# Designing an antibody against a Rubrivirga CSD domain-containing protein

The target, a CSD domain-containing protein from Rubrivirga: MIKGTITQFDARRGTGFVRHHRGDHGIPFSLRHAADHDLAHGDAVEFTVRGGKAGVAAHGVRRVRATS

The starting antibody Fv, numbered sequentially along each chain: VH: QVQLVQSGAEVKKPGSSVKVSCKASGGSLRFSEVSWVRQAPGQGLEWMGWILPVNGETNYAQKFQGRVIITADESSNTAYMELNSLKSEDTAVYYCAKQKNRDPSVRSPGSGLTFEIWGQGTMVTVSS VL: DIVLTQTPLSLPVSLGDQASISCRSSQSLVDSDGDNLLHWYLQKPGQSPKLLIYKASNRASGVPDRFSGSGSGTDFTLKISRVEAEDLGVYFCSQNYEDSPVTFGAGTKLELK

Predicted structure:
């Protein structure tokens, strides 16, 4: 799992962007492929990345859970 | 701004292999699909495949399946295309190409195979 | 594979002329979002291709407004309102429609009369 932050989220459309901490661009995601559905701008998240005909996308997006 | 710089021209004999490098500067390739496209002299462009460096995922055009190997090395920010069993018809300029990196705050509908950034091209000549 | 047929293959012009280049697809390039997955590139002699227009009608960054794209489905047009010397070269259309490999048209050479 890759860690990052939600940099934009459109709750009406169910789509947004995540950024890896060292990344230089946003990775799009859709709630259709997310693990959590109450995501918001600024949330710390973890995800996987897939390529494809429509381009790169984040999958399995979920908020990072506290471990302490 | 991301720049792609390719290795130099090569002259090869039929039956041999070639490996072309594509080094990025000004940005990471890690989360970008990097494509290879070739152009035979006086002819059009032919897409060969792409790699996603973060996980090594590849997609090859069927014409090149079994002969092309596309790889990436994240530590050197470099993608590679190797073409095996070369024939005279493989004589071409080989380009690496990718989309520009997107602003994290801007939604971009997926069309991930628009080529906004191109390497300078690498001439590969296959002759006996 | 999706075939892109460009016409004309050679387009002689004088500087200041309008120019029009056609690209016809063997099938519709409209995706489920309504976008036309057809793009235009210019390749000048000795140079790499450069993206001009994406998704049929959107100019790429830094492309002058004398370039415009239009069309939908299977028929697409690139227009140059007033040809300048820097516009000379070969124009390619390209598609990245979902279930097909990326393909390119054969090119249209824009050249002086």

All structures and outcomes here are computed predictions, not laboratory measurements.

## Round 1

Heavy-chain E57L replaced a CDR-H2 glutamate that hydrogen-bonded to the backbone of target G51. Predicted affinity was sharply down, and the starting design remained the current lead. The variant could not be placed reliably on the target, perhaps because leucine's side chain cannot hydrogen-bond.

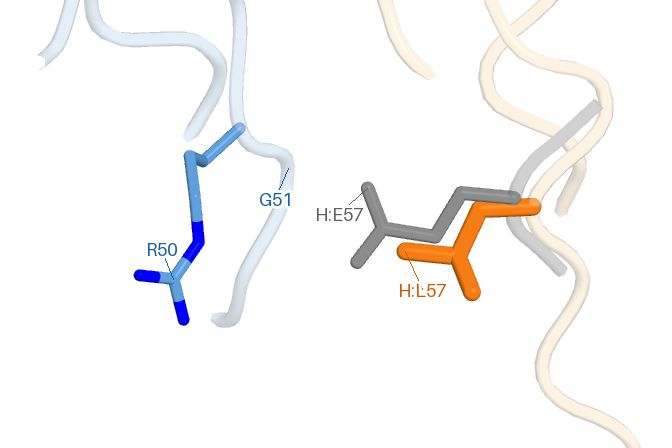
Heavy-chain E57L near target R50 and G51, with the old side chain gray, the new one orange and target residues blue. Dashes in these pictures mark polar contacts in a single prediction; the description keeps to bonds found in a majority of the models.

## Round 2

Heavy-chain E33Q changed a CDR-H1 residue that lay against target G51, G55 and V56 and bonded to the G52 backbone. It was predicted to improve binding and became the current lead. Glutamine kept all but the V56 contact, and light-chain N96 gained a bond to the target K53 backbone. A neutral amide probably suited this glycine-rich loop better than a partly buried charge.

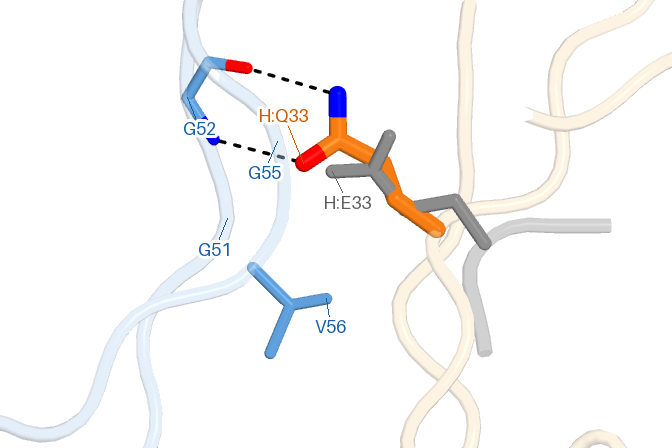
Heavy-chain E33Q with target G51, G52, G55 and V56.

## Round 3

In heavy-chain L52V+E57Q+R102N, the old leucine touched target V49 and R50, the glutamate bonded to G51, and the CDR-H3 arginine rested on F17. Once these were introduced, the modelled interaction strengthened, and all were carried forward.

Heavy-chain V52 now met target V56, and heavy-chain Q57 kept the G51 bond, suggesting that this position needed polarity rather than charge. Heavy-chain N102 stayed on target F17 and added a bond to the G26 backbone, while heavy-chain P104 left F17. No single substitution could be credited.

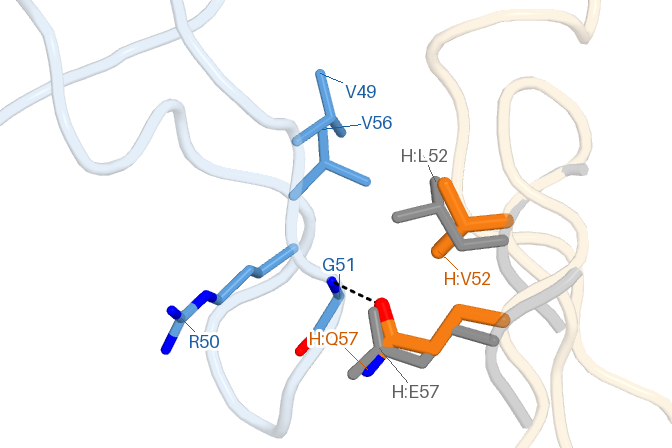
Heavy-chain L52V and E57Q with target V49, R50, G51 and V56.

## Round 4

Heavy-chain N55Y removed a CDR-H2 asparagine bonded to the target V49 backbone. Predicted binding strength was far lower than for the current lead, which was kept. No dependable pose emerged; tyrosine was probably too bulky to reproduce the amide's close approach to the strand.

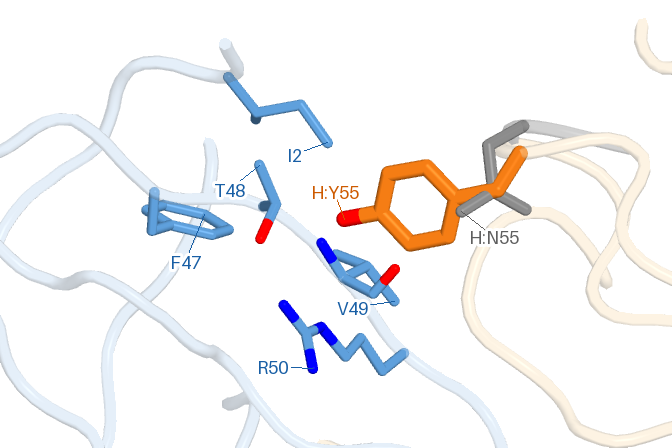
Heavy-chain N55Y laid onto the earlier pose, near target I2 and F47 through R50.

## Round 5

Heavy-chain N101H + light-chain E98F altered a CDR-H3 residue resting on target H25 and a CDR-L3 residue grazing target K53. Predicted affinity was essentially flat, so the current lead stayed. Histidine kept the H25 packing and added a hydrogen bond to it, while phenylalanine still only brushed K53. An extra bond evidently did not guarantee a gain.

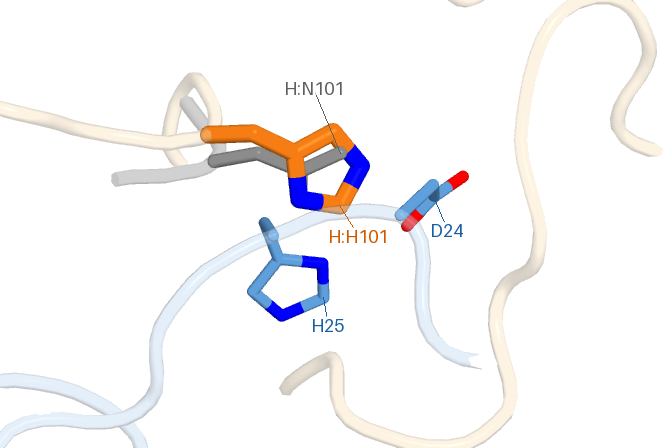
Heavy-chain N101H beside target D24 and H25.

## Round 6

Heavy-chain N55D+R107A came with light-chain S100Y. The asparagine bonded to target V49, the arginine skimmed target Q8, T15 and F17, and the serine had no lasting contact. The set was predicted to impair binding and was dropped.

Aspartate lost the V49 bond, alanine only grazed Q8, and tyrosine found no partner, although heavy-chain L113 gained packing on target A54 and G55. Aspartate lacks the amide's hydrogen-bond donor, a plausible cause that this combination could not isolate.

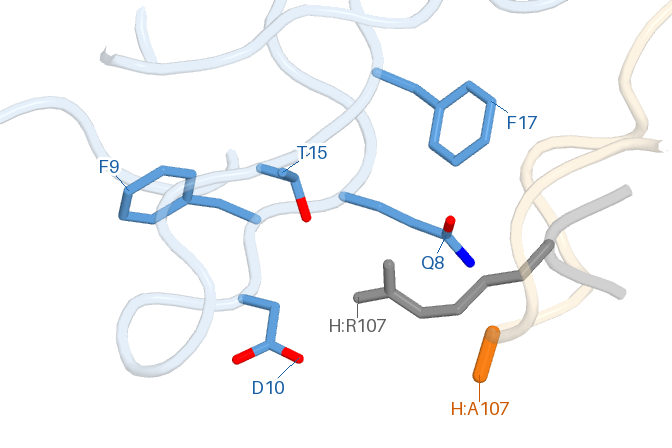
Heavy-chain R107A near target Q8, F9, D10, T15 and F17.

## Round 7

Heavy-chain P104T + light-chain D99Y replaced a proline just reaching target Q8 and an aspartate without steady contact. With both introduced, the modelled interaction was about the same, and neither was kept. Threonine's backbone bonded to Q8, heavy-chain D103 engaged target H25 and G26, and tyrosine remained unengaged. CDR-H3 seemingly had alternative arrangements of similar merit.

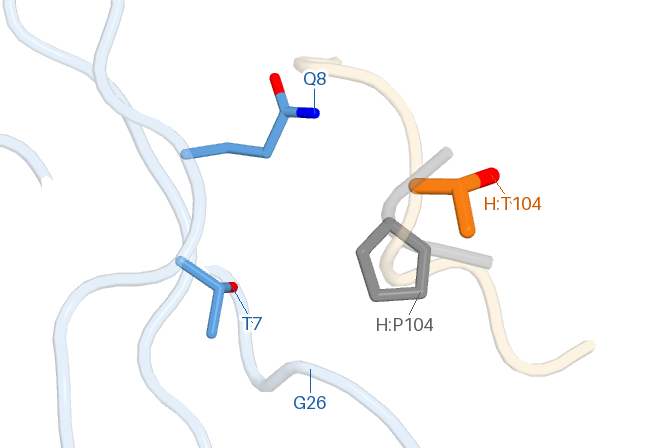
Heavy-chain P104T with target T7, Q8 and G26.

## Round 8

Heavy-chain R30S shortened a CDR-H1 residue that brushed target H20. Predicted binding strength seemed level with the current lead, which stood. Serine made no consistent contact, while heavy-chain N102 gained a backbone-to-backbone bond with target G26. The arginine had probably contributed little.

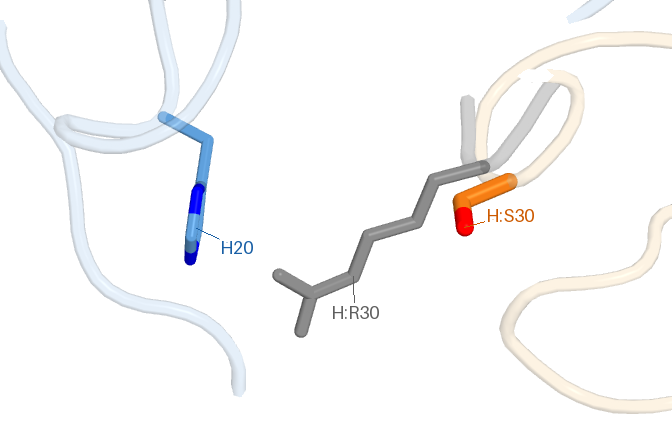
Heavy-chain R30S near target H20.

## Round 9

Heavy-chain T114V + light-chain L37V changed CDR-H3 and CDR-L1 residues that had no stable target contact. Predicted affinity went up, making this the current lead.

Neither valine engaged the target. Elsewhere, heavy-chain Q99 bonded to the target V56 backbone, and heavy-chain N102 and R107 packed on target P28 and R13, respectively. Heavy-chain F31 and V54 lost contact with target V49. The pair may have acted indirectly by repositioning the loops.

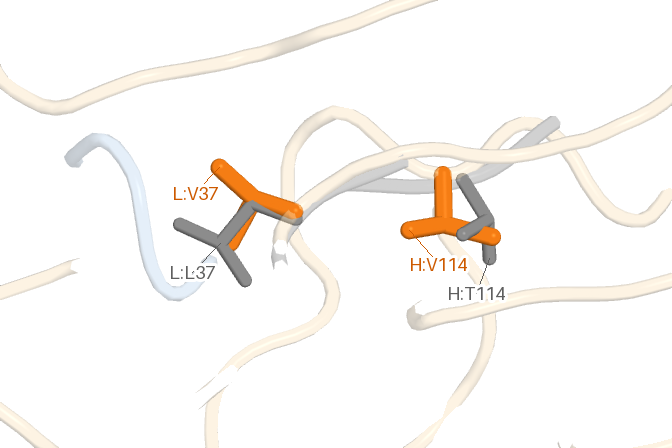
Light-chain L37V and heavy-chain T114V, with the old binder laid onto the new pose and no target residue close enough to draw.

## Round 10

In heavy-chain S28N+S32G+G112F, the S28 backbone bonded to target D24, S32 grazed target H25 and V56, and the G112 backbone paired with those of target K53 and A54. The combination was predicted to impair binding severely and was discarded.

The first two positions kept their contacts, but phenylalanine lost the backbone pairing and merely skimmed target A54 and G55. Heavy-chain Q99 also lost its bond, while V54 returned to target V49. The glycine's replacement was the likeliest cause, since close backbone pairing leaves little room for a ring, but it was not tested alone.

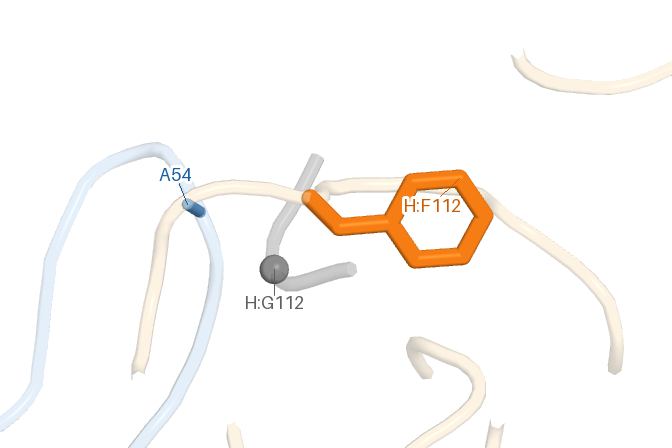
Heavy-chain G112F near target A54, with the old binder laid onto the new pose.

## Round 11

Heavy-chain G27A + light-chain D33N changed residues lightly touching target D24 and K53, respectively. Once they were introduced, the modelled interaction weakened, and the current lead was retained.

Alanine still grazed D24, but asparagine lost K53. Heavy-chain Q99 and R107 lost target V56 and R13, while heavy-chain F31 and V54 regained target V49. Removing a negative charge near the lysine may have mattered, as may stiffening CDR-H1.

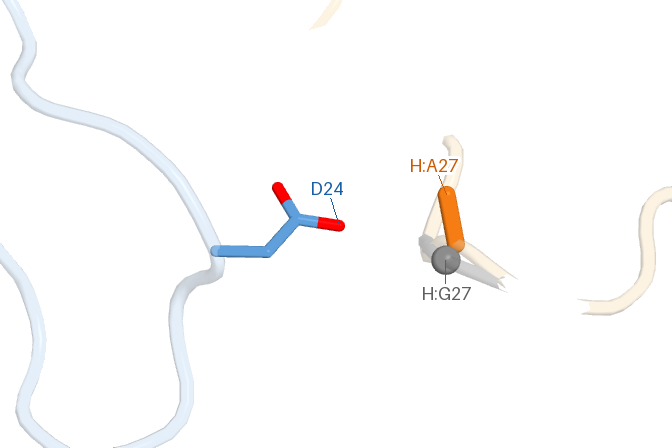
Heavy-chain G27A beside target D24.

## Round 12

Heavy-chain S28D+P109Y replaced the serine bonded to target D24 and a CDR-H3 proline resting on target P28. Predicted binding strength was on a par with the current lead, so neither was adopted. The D24 bond survived, presumably because it used the binder's backbone. Tyrosine packed on target F17 instead, and heavy-chain N102 also left P28, apparently an even exchange.

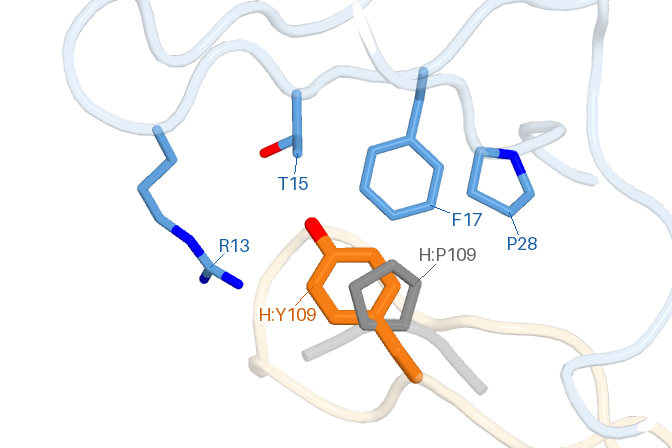
Heavy-chain P109Y with target R13, T15, F17 and P28.

## Round 13

Heavy-chain N101M replaced the asparagine lying against target H25. Predicted affinity was down, and the substitution was rejected.

Methionine reached both target H25 and V56, and heavy-chain F31 and V54 gained packing. However, heavy-chain Q99 lost its V56 bond and R107 left target R13. Since histidine had been tolerated in round 5, the position may prefer a polar residue, with methionine crowding the neighbouring bond.

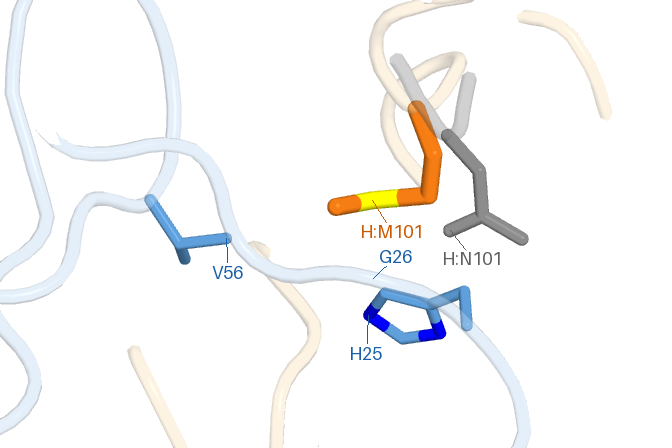
Heavy-chain N101M with target H25, G26 and V56.

## Round 14

In heavy-chain F31N+S111D, the phenylalanine packed against target I2, H20 and I27, with its backbone bonded to H25. The CDR-H3 serine paired backbones with target A54. The pair was predicted to damage binding greatly and was dropped. The model found no convincing pose. Losing the ring's nonpolar packing, placing a charge beside the target loop, or both could have been responsible.

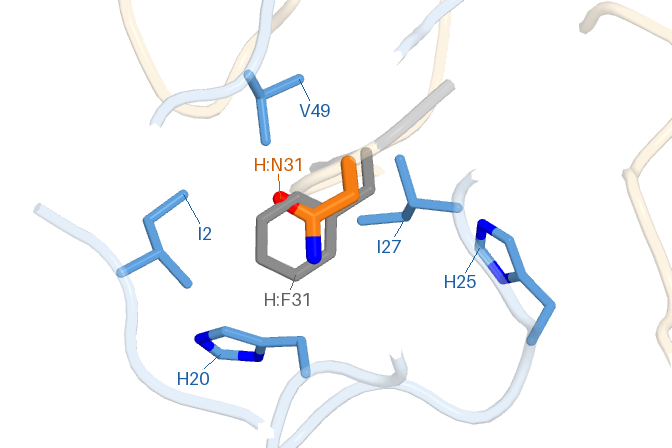
Heavy-chain F31N among target I2, H20, H25, I27 and V49.

## Round 15

Heavy-chain F31Y + light-chain N96Q changed that same phenylalanine and a CDR-L3 asparagine now only grazing target K53. With both in place, the modelled interaction weakened, leaving the current lead unchanged. Tyrosine preserved the ring's contacts and glutamine gained a bond to the K53 backbone, so the contacts did not explain the decline. A hydroxyl near the target isoleucines may have been costly.

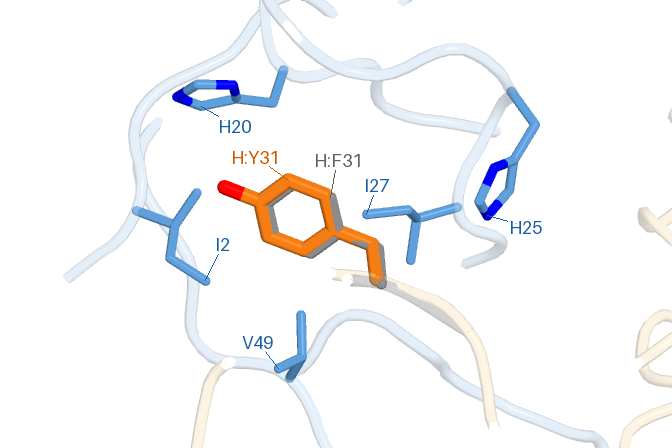
Heavy-chain F31Y among target I2, H20, H25, I27 and V49.

## What the target wants

The best design came from round 9 and carried heavy-chain E33Q+L52V+E57Q+R102N+T114V with light-chain L37V. It was predicted to bind far better than the start, with moderate confidence in its interface.

Its sequence: VH: QVQLVQSGAEVKKPGSSVKVSCKASGGSLRFSQVSWVRQAPGQGLEWMGWIVPVNGQTNYAQKFQGRVIITADESSNTAYMELNSLKSEDTAVYYCAKQKNNDPSVRSPGSGLVFEIWGQGTMVTVSS VL: DIVLTQTPLSLPVSLGDQASISCRSSQSLVDSDGDNVLHWYLQKPGQSPKLLIYKASNRASGVPDRFSGSGSGTDFTLKISRVEAEDLGVYFCSQNYEDSPVTFGAGTKLELK

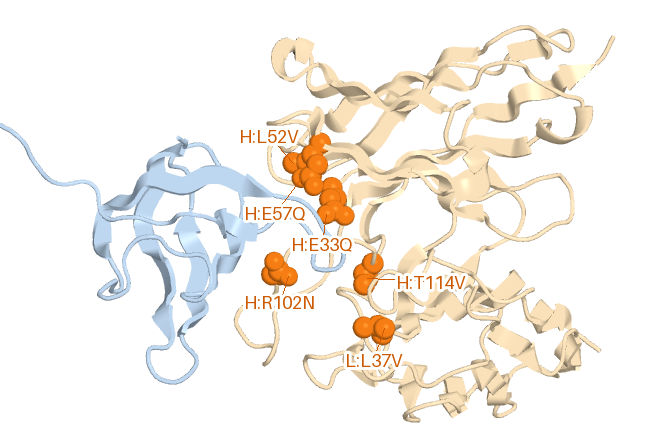
The final complex, with the target pale blue, the binder pale orange and side chains that differ from the start shown as orange spheres.

The predictions favor neutral amides facing the target's exposed backbone from V49 to V56: heavy-chain Q33, N55, Q57 and Q99. Along this stretch, heavy-chain W50 and V52 supplied packing, small heavy-chain S111 and G112 paired backbones with target K53 and A54, and light-chain D31 formed a salt bridge with K53.

They also favor phenylalanine at heavy-chain 31 against target I2, H20 and I27, a polar residue at heavy-chain 101 beside target H25, and CDR-H3 packing over target F17 and P28. Heavy-chain 28, 30, 104 and 109 appeared more permissive.

The predictions argue against leucine at heavy-chain 57, tyrosine at 55 and methionine at 101. Less certainly, because these changes came in combinations, they disfavor aspartate at heavy-chain 55 or 111, bulk at 112 and added polarity at 31.